The target was a bacterial glycosyl transferase, or possibly one domain of it: MKVKKYYRTQREVAAVINEIVDEYWVDNLTDEELEENIIMIYKNNQRKIIKNDDFTTILKQQCGKNRLTVVANIITN

The starting binder was an antibody Fv: VH: QVQLVQSGAEVKKPGASVKVSCKASGYTFTDYRMHWVRQAPGQGLEWMGYIRPDFGKTKYNEKFKGKATMTSDTSASTAYMELSSLRSDDTAVYYCAREYYLGGPGLDYWGQGTTVTVSS VL: DIVMTQSPSTLSASVGDRVTITCKASQSIGSMLAWYQQKPGKAPKLLISDATTLQSGVPSRFSGSGSGTEFTLTISSLQPDDFATYFCQQRPSRPYTFGQGTKLEIK

Co-folded model of the target and the binder:
Amino acid sequence: MKVKKYYRTQREVAAVINEIVDEYWVDNLTDEELEENIIMIYKNNQRKIIKNDDFTTILKQQCGKNRLTVVANIITN
Amino acid sequence: QVQLVQSGAEVKKPGASVKVSCKASGYTFTDYRMHWVRQAPGQGLEWMGYIRPDFGKTKYNEKFKGKATMTSDTSASTAYMELSSLRSDDTAVYYCAREYYLGGPGLDYWGQGTTVTVSS
Amino acid sequence: DIVMTQSPSTLSASVGDRVTITCKASQSIGSMLAWYQQKPGKAPKLLISDATTLQSGVPSRFSGSGSGTEFTLTISSLQPDDFATYFCQQRPSRPYTFGQGTKLEIK
């Protein structure tokens, strides 16, 4: 898995978030690696992730509520 | 068909150690995490950690690091948990329980529990 | 650690009653909550996964609801076999904490 700082589309951001969270859930990432990757993606792709103080519609559809719960807990703390 | 059979009750003195076994049958042992959960007398359930037999990876509740050591023997389809430097407040029932590691319904099958009593 | 708080701690009810047990998480856990039933001297039994999904073989009088931080387990018409202690457990965050339990007793 290769994680970039910047992605062109919301679907690409959703796909990499899904891969990071799924790899974490199967014990291929540490807690620290999960947090670091999610924070990096958030900082560099904010408008693709957040709109009107909520996740974008594409992220909600592509990631699902449980993966986005993991993301939300990281970016709000 | 799925069964988790744990070793029998143990009575130990403070300072001793104990190793509890959990033999799995009826499923592919390496596809599941094996969790350990304790229950002190009259108390609730407390998650201790798990092992992934296929990689030997462990995750411990920080409270039990240094107290518990989780291992497995894939050829025997058996998970183990060793408790060291036993104290009276380690008296509890210890359960093993499985979880599908690629996501699933949770701790769907449990062993019968192993009572560990620590008394002088 | 995510703290799971169950209410009530003890509940007295009669056969045929509708019973509701709640579980509150100290932070959002999405739908990643399980419910277990434990009878004295026995291992816990998984009843409900992912907040709402009944485990195979669990009677349909059991149901789960909720997402985020507040979850309920409901028994629509209490049977004698349902007197037990019930635990919730959150799954997204290690340590995978349980609620303190709700003991359901015969009135």

The site comprised a helix and loop spanning target Y24 to D31, plus a helical surface around target N66 and N73. Initially, VH R33 and VH R52 formed salt bridges with target D27, VL R94 paired with target D31, and CDR-L1 lay against the helical surface.

All structures and binding outcomes here were computed predictions, not measured results. Numbering is sequential along each chain, and residues without a VH or VL label belong to the target.

The first variant, VL P95R, was strongly favored by the calculation. Proline at this CDR-L3 position had made no lasting contact, whereas arginine formed a salt bridge with D31. A positive charge beside that acidic residue plausibly explained the gain, and the variant became the current lead.

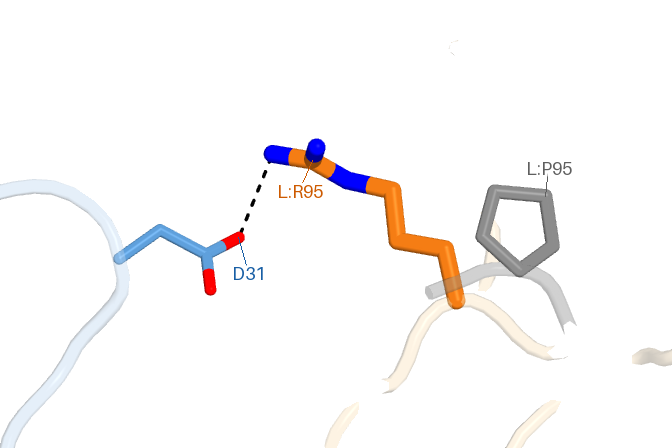
VL P95R beside target D31, with the old side chain gray, the new one orange and target residues blue. The close-ups each come from a single predicted structure, whose polar contacts are dashed; only those that persist from model to model count as bonds in the text.

With VH K57I and VL P92L/S93L added, computed binding rose sharply. VL L92 nestled against T69 and V70, which proline had grazed at most, and its backbone hydrogen-bonded to W25. The other two swaps each gave up a hydrogen bond, so improved nonpolar packing was a likely, though unisolated, cause. All three were carried forward.

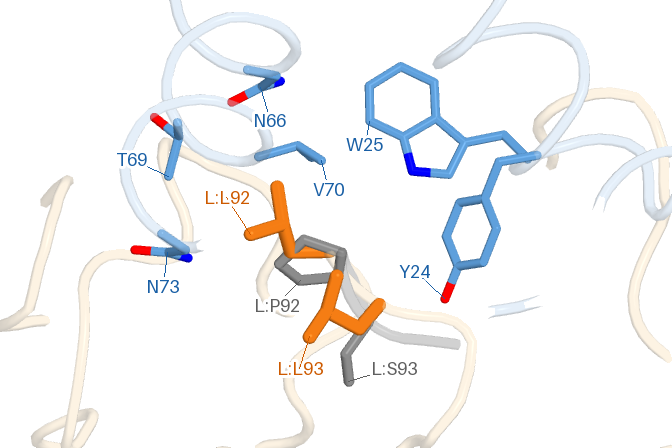
VL P92L/S93L near target Y24, W25, T69 and V70.

VH R52Y with VL S31G/L93S was expected to be a far weaker binder than the current lead. No reliable complex was predicted. The swaps removed an arginine that paired with D27 and a serine hydroxyl suited to N66, and either loss could have mattered.

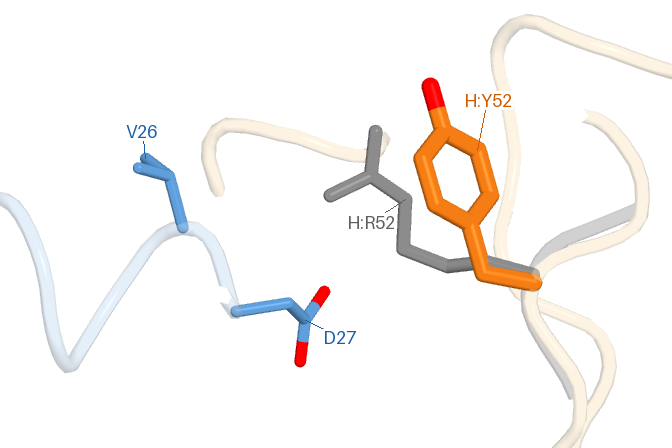
VH R52Y overlaid on the current lead's pose, near target V26 and D27.

Combining VH L102R with VL R95H left computed binding about level, and the current lead stayed. In CDR-H3, arginine only brushed V26, where leucine had rested against it. Histidine replaced the salt bridge to D31 with a hydrogen bond, suggesting that this charge pair was dispensable.

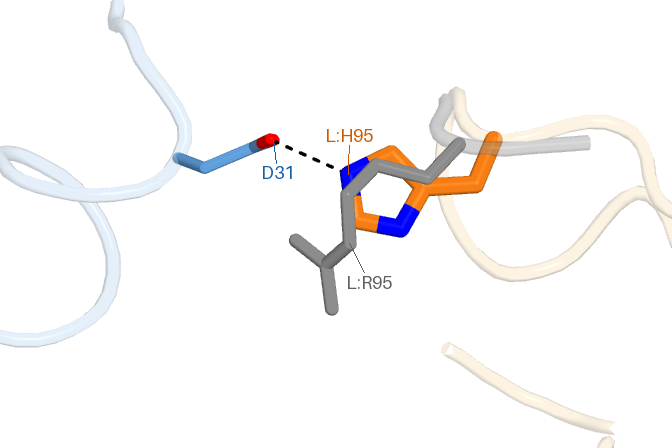
VL R95H beside target D31.

VL L93Q left computed binding essentially unchanged and was not kept. Leucine and glutamine both merely skimmed Y24, so there was apparently little packing for a polar side chain to lose.

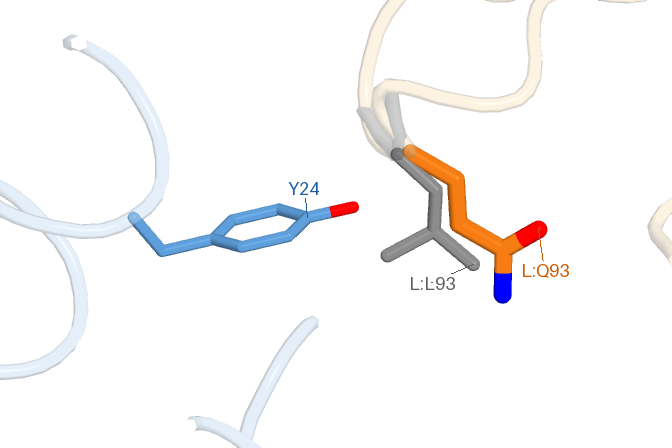
VL L93Q beside target Y24.

VL L92M lowered computed binding. Methionine retained the backbone hydrogen bond to W25 and the contacts with T69 and V70, but VL R94 lost its packing against W25, as did VL R95 against D31. The longer, more flexible side chain may have shifted how CDR-L3 sat.

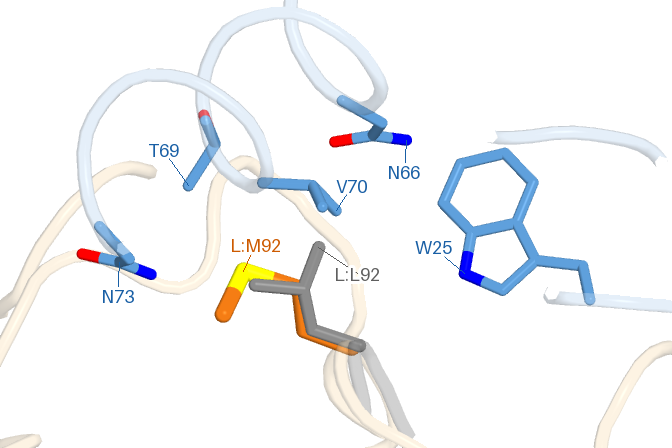
VL L92M among target W25, T69 and V70.

Next came VH L102R with VL M32Y, which the calculation strongly disfavored. Arginine again loosened the contact with V26, while tyrosine lay against W25 and N66 just as methionine had. Since the VH swap had appeared in a neutral variant, suspicion fell on the tyrosine, though the contacts did not explain the drop.

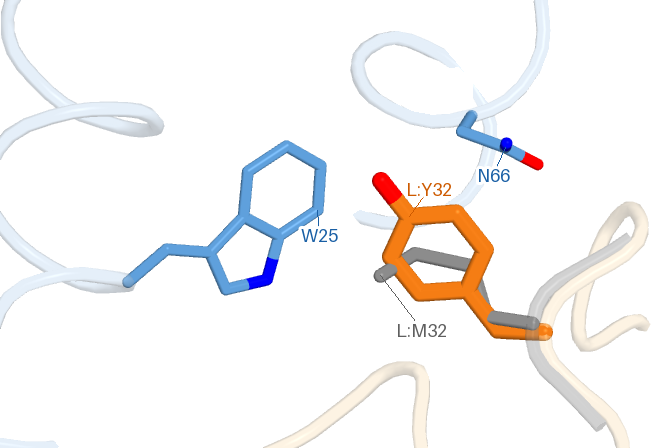
VL M32Y beside target W25 and N66.

For VH I57Y with VL I29Q/R94H, computed binding fell steeply, and the binder could not be placed with confidence. In the current lead, VL R94 hydrogen-bonded to the backbones of Y24 and L29 and paired with D27. A shorter, mostly neutral histidine would struggle to do all this, although the other swaps may have contributed.

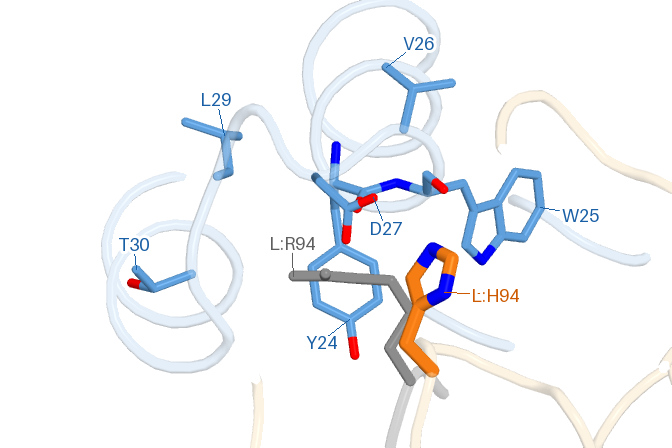
VL R94H overlaid on the current lead's pose, near target Y24, D27 and L29.

VH Y50L with VL R95P was expected to be a stronger binder. In CDR-H2, leucine kept tyrosine's packing against D27 without its hydrogen bond, while the restored proline gave up a salt bridge to D31. Nearby, VH R52 exchanged its salt bridge with D27 for a hydrogen bond to N28, and VH K59 left D31 to lie against D27. A smaller side chain may have let these neighbors resettle, but the contacts gave no clear reason for a net gain. This variant became the current lead.

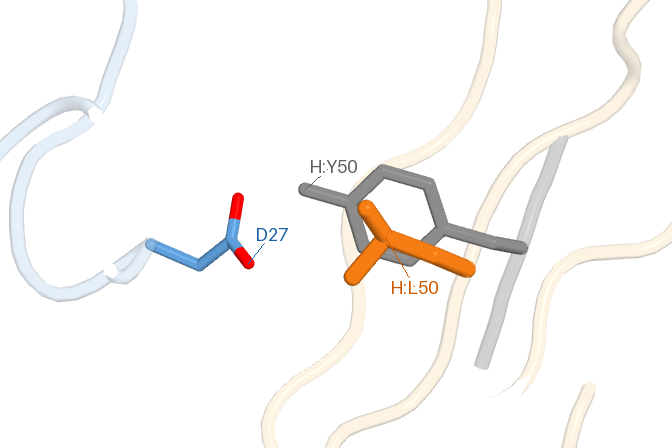
VH Y50L beside target D27.

On that background, VL M32Y/L92I sent computed binding far down. Tyrosine still met W25 and N66, while isoleucine kept V70 but touched N66 in place of T69. A rigid ring and a side chain branched near the backbone may have fitted this shared surface poorly.

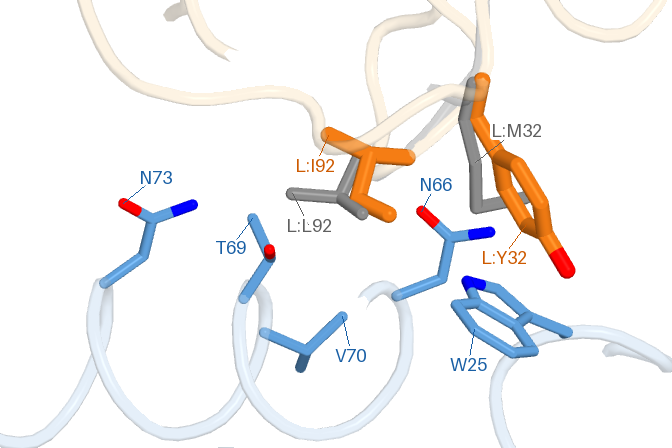
VL M32Y/L92I near target W25, N66, T69 and V70.

The variant carrying VH L50Y and VL M32Y/R94N was heavily disfavored by the calculation, which found no dependable binding arrangement. Asparagine lacked the charge with which VL R94 had engaged both D27 and D31, but its effect could not be separated from those of the two tyrosines.

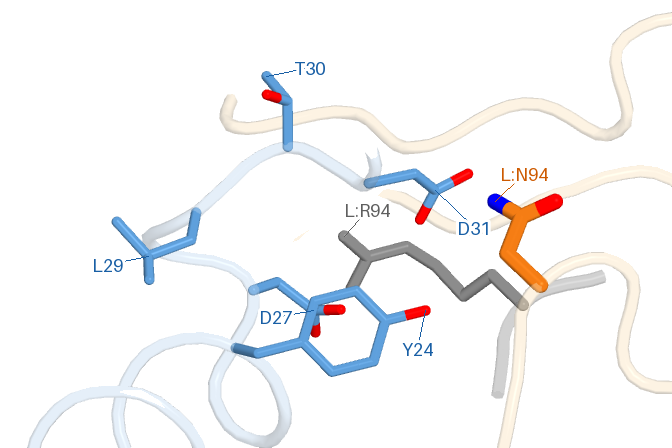
VL R94N overlaid on the current lead's pose, near target Y24, D27 and D31.

VL S31F/R94V was expected to bind much more weakly. Phenylalanine gained contact with K65 but lost serine's side-chain hydrogen bond to N66. Valine kept only a backbone hydrogen bond to Y24. VH K59 picked up interactions with Y24, D27 and L29, apparently without making up for the losses.

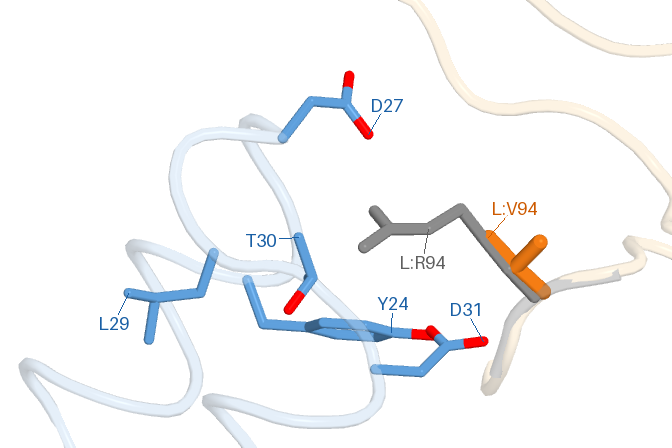
VL R94V near target Y24, D27, L29 and D31.

Pairing VH L50Y with VL R94N, this time with VL M32 intact, also cut computed binding sharply. Tyrosine regained its hydrogen bond to D27, but asparagine engaged only D31. Because earlier leads had carried that tyrosine, losing the arginine's network seemed the larger cost.

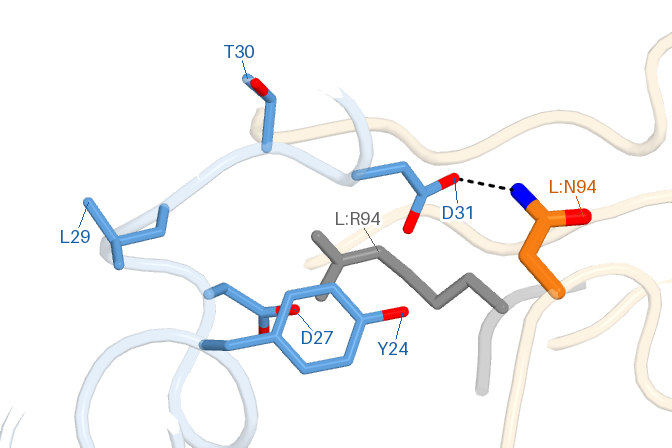
VL R94N near target Y24, D27, L29 and D31.

VL M32W/D50Y was strongly disfavored by the calculation, which produced no trustworthy complex. Methionine had fitted against W25 and N66, with the CDR-L2 aspartate just reaching N66. Two bulky aromatic groups may have overcrowded that corner.

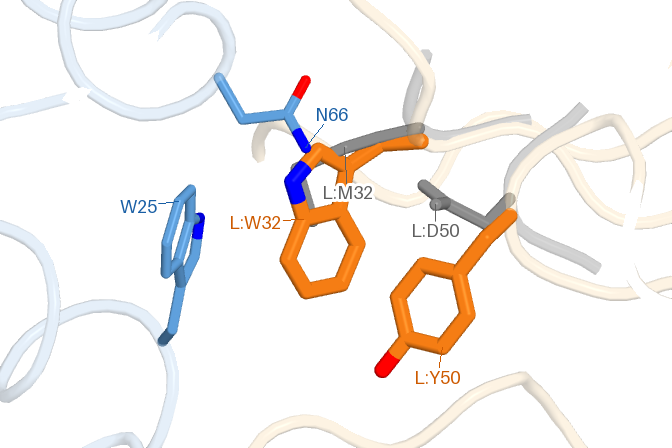
VL M32W/D50Y near target W25 and N66.

VL S31N made little difference to computed binding and was not adopted. Asparagine reproduced serine's backbone and side-chain hydrogen bonds to N66, suggesting that either small polar residue could serve.

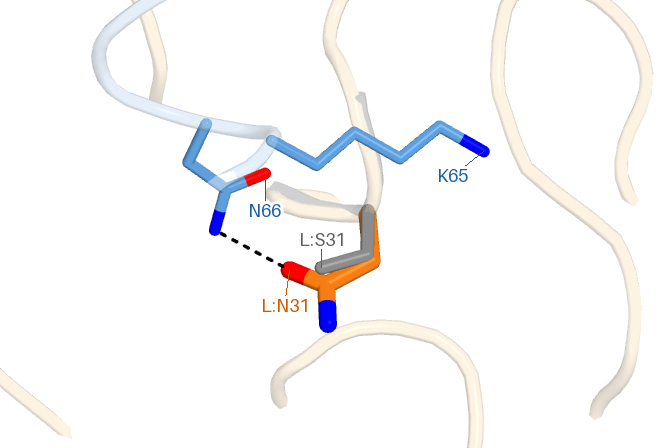
VL S31N beside target K65 and N66.

With VH K59M and VL D50T/L93N, a far weaker binder was expected, and its placement was uncertain. VH K59 had hydrogen-bonded to the backbone of D27, which methionine's side chain could not do. VL L93 by then rested against Y24 and V70, a surface probably less suited to asparagine. No swap could be singled out.

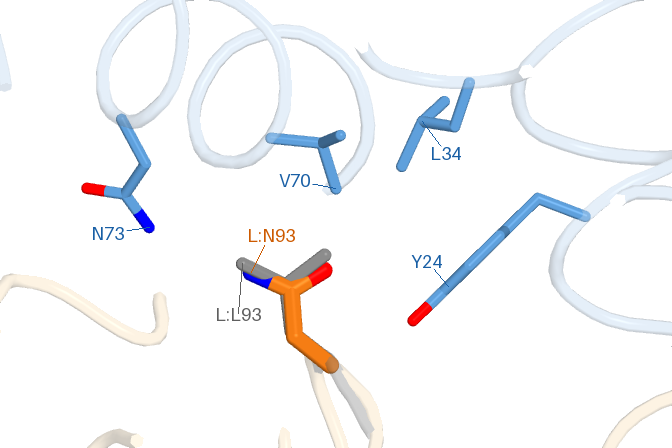
VL L93N overlaid on the current lead's pose, near target Y24, L34, V70 and N73.

The best design overall carried VH Y50L/K57I and VL P92L/S93L. Its interface was predicted with confidence, and it was expected to be a far stronger binder than the start.

Its sequence was: VH: QVQLVQSGAEVKKPGASVKVSCKASGYTFTDYRMHWVRQAPGQGLEWMGLIRPDFGITKYNEKFKGKATMTSDTSASTAYMELSSLRSDDTAVYYCAREYYLGGPGLDYWGQGTTVTVSS VL: DIVMTQSPSTLSASVGDRVTITCKASQSIGSMLAWYQQKPGKAPKLLISDATTLQSGVPSRFSGSGSGTEFTLTISSLQPDDFATYFCQQRLLRPYTFGQGTKLEIK

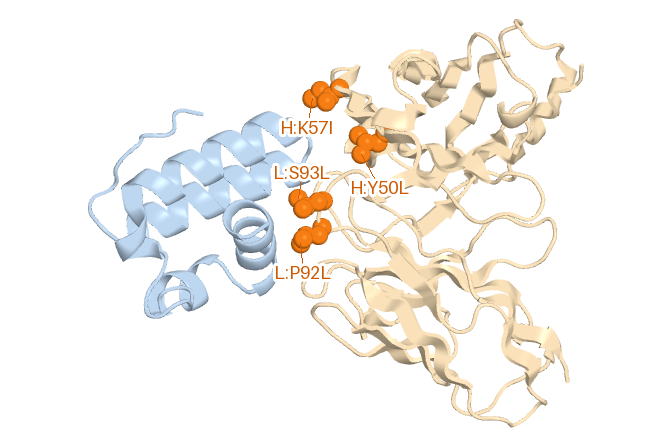
The final complex, with the target pale blue, the binder pale orange and side chains that differ from the start as orange spheres.

Overall, the predictions favored long, basic side chains around the target's acidic residues and nearby backbone. VL R94 reached Y24, D27, L29 and D31, and every variant replacing it fared far worse, though always alongside other swaps. VH R33, VH R52 and VH K59 supplied further polar contacts from W25 to N28, with VH L50 fitted against D27. An extra arginine at VL 95 helped early but was absent from the best design.

Across Y24, W25 and the helix around V70, the predictions favored medium-sized nonpolar side chains: methionine at VL 32 and leucine at VL 92 and VL 93, the last tolerating glutamine in an earlier lead. A small hydrogen-bonding residue at VL 31 suited N66. The predictions argued against methionine at VL 92, and against combinations that put an aromatic ring at VL 32 or removed the basic side chains at VL 94, VH 52 or VH 59.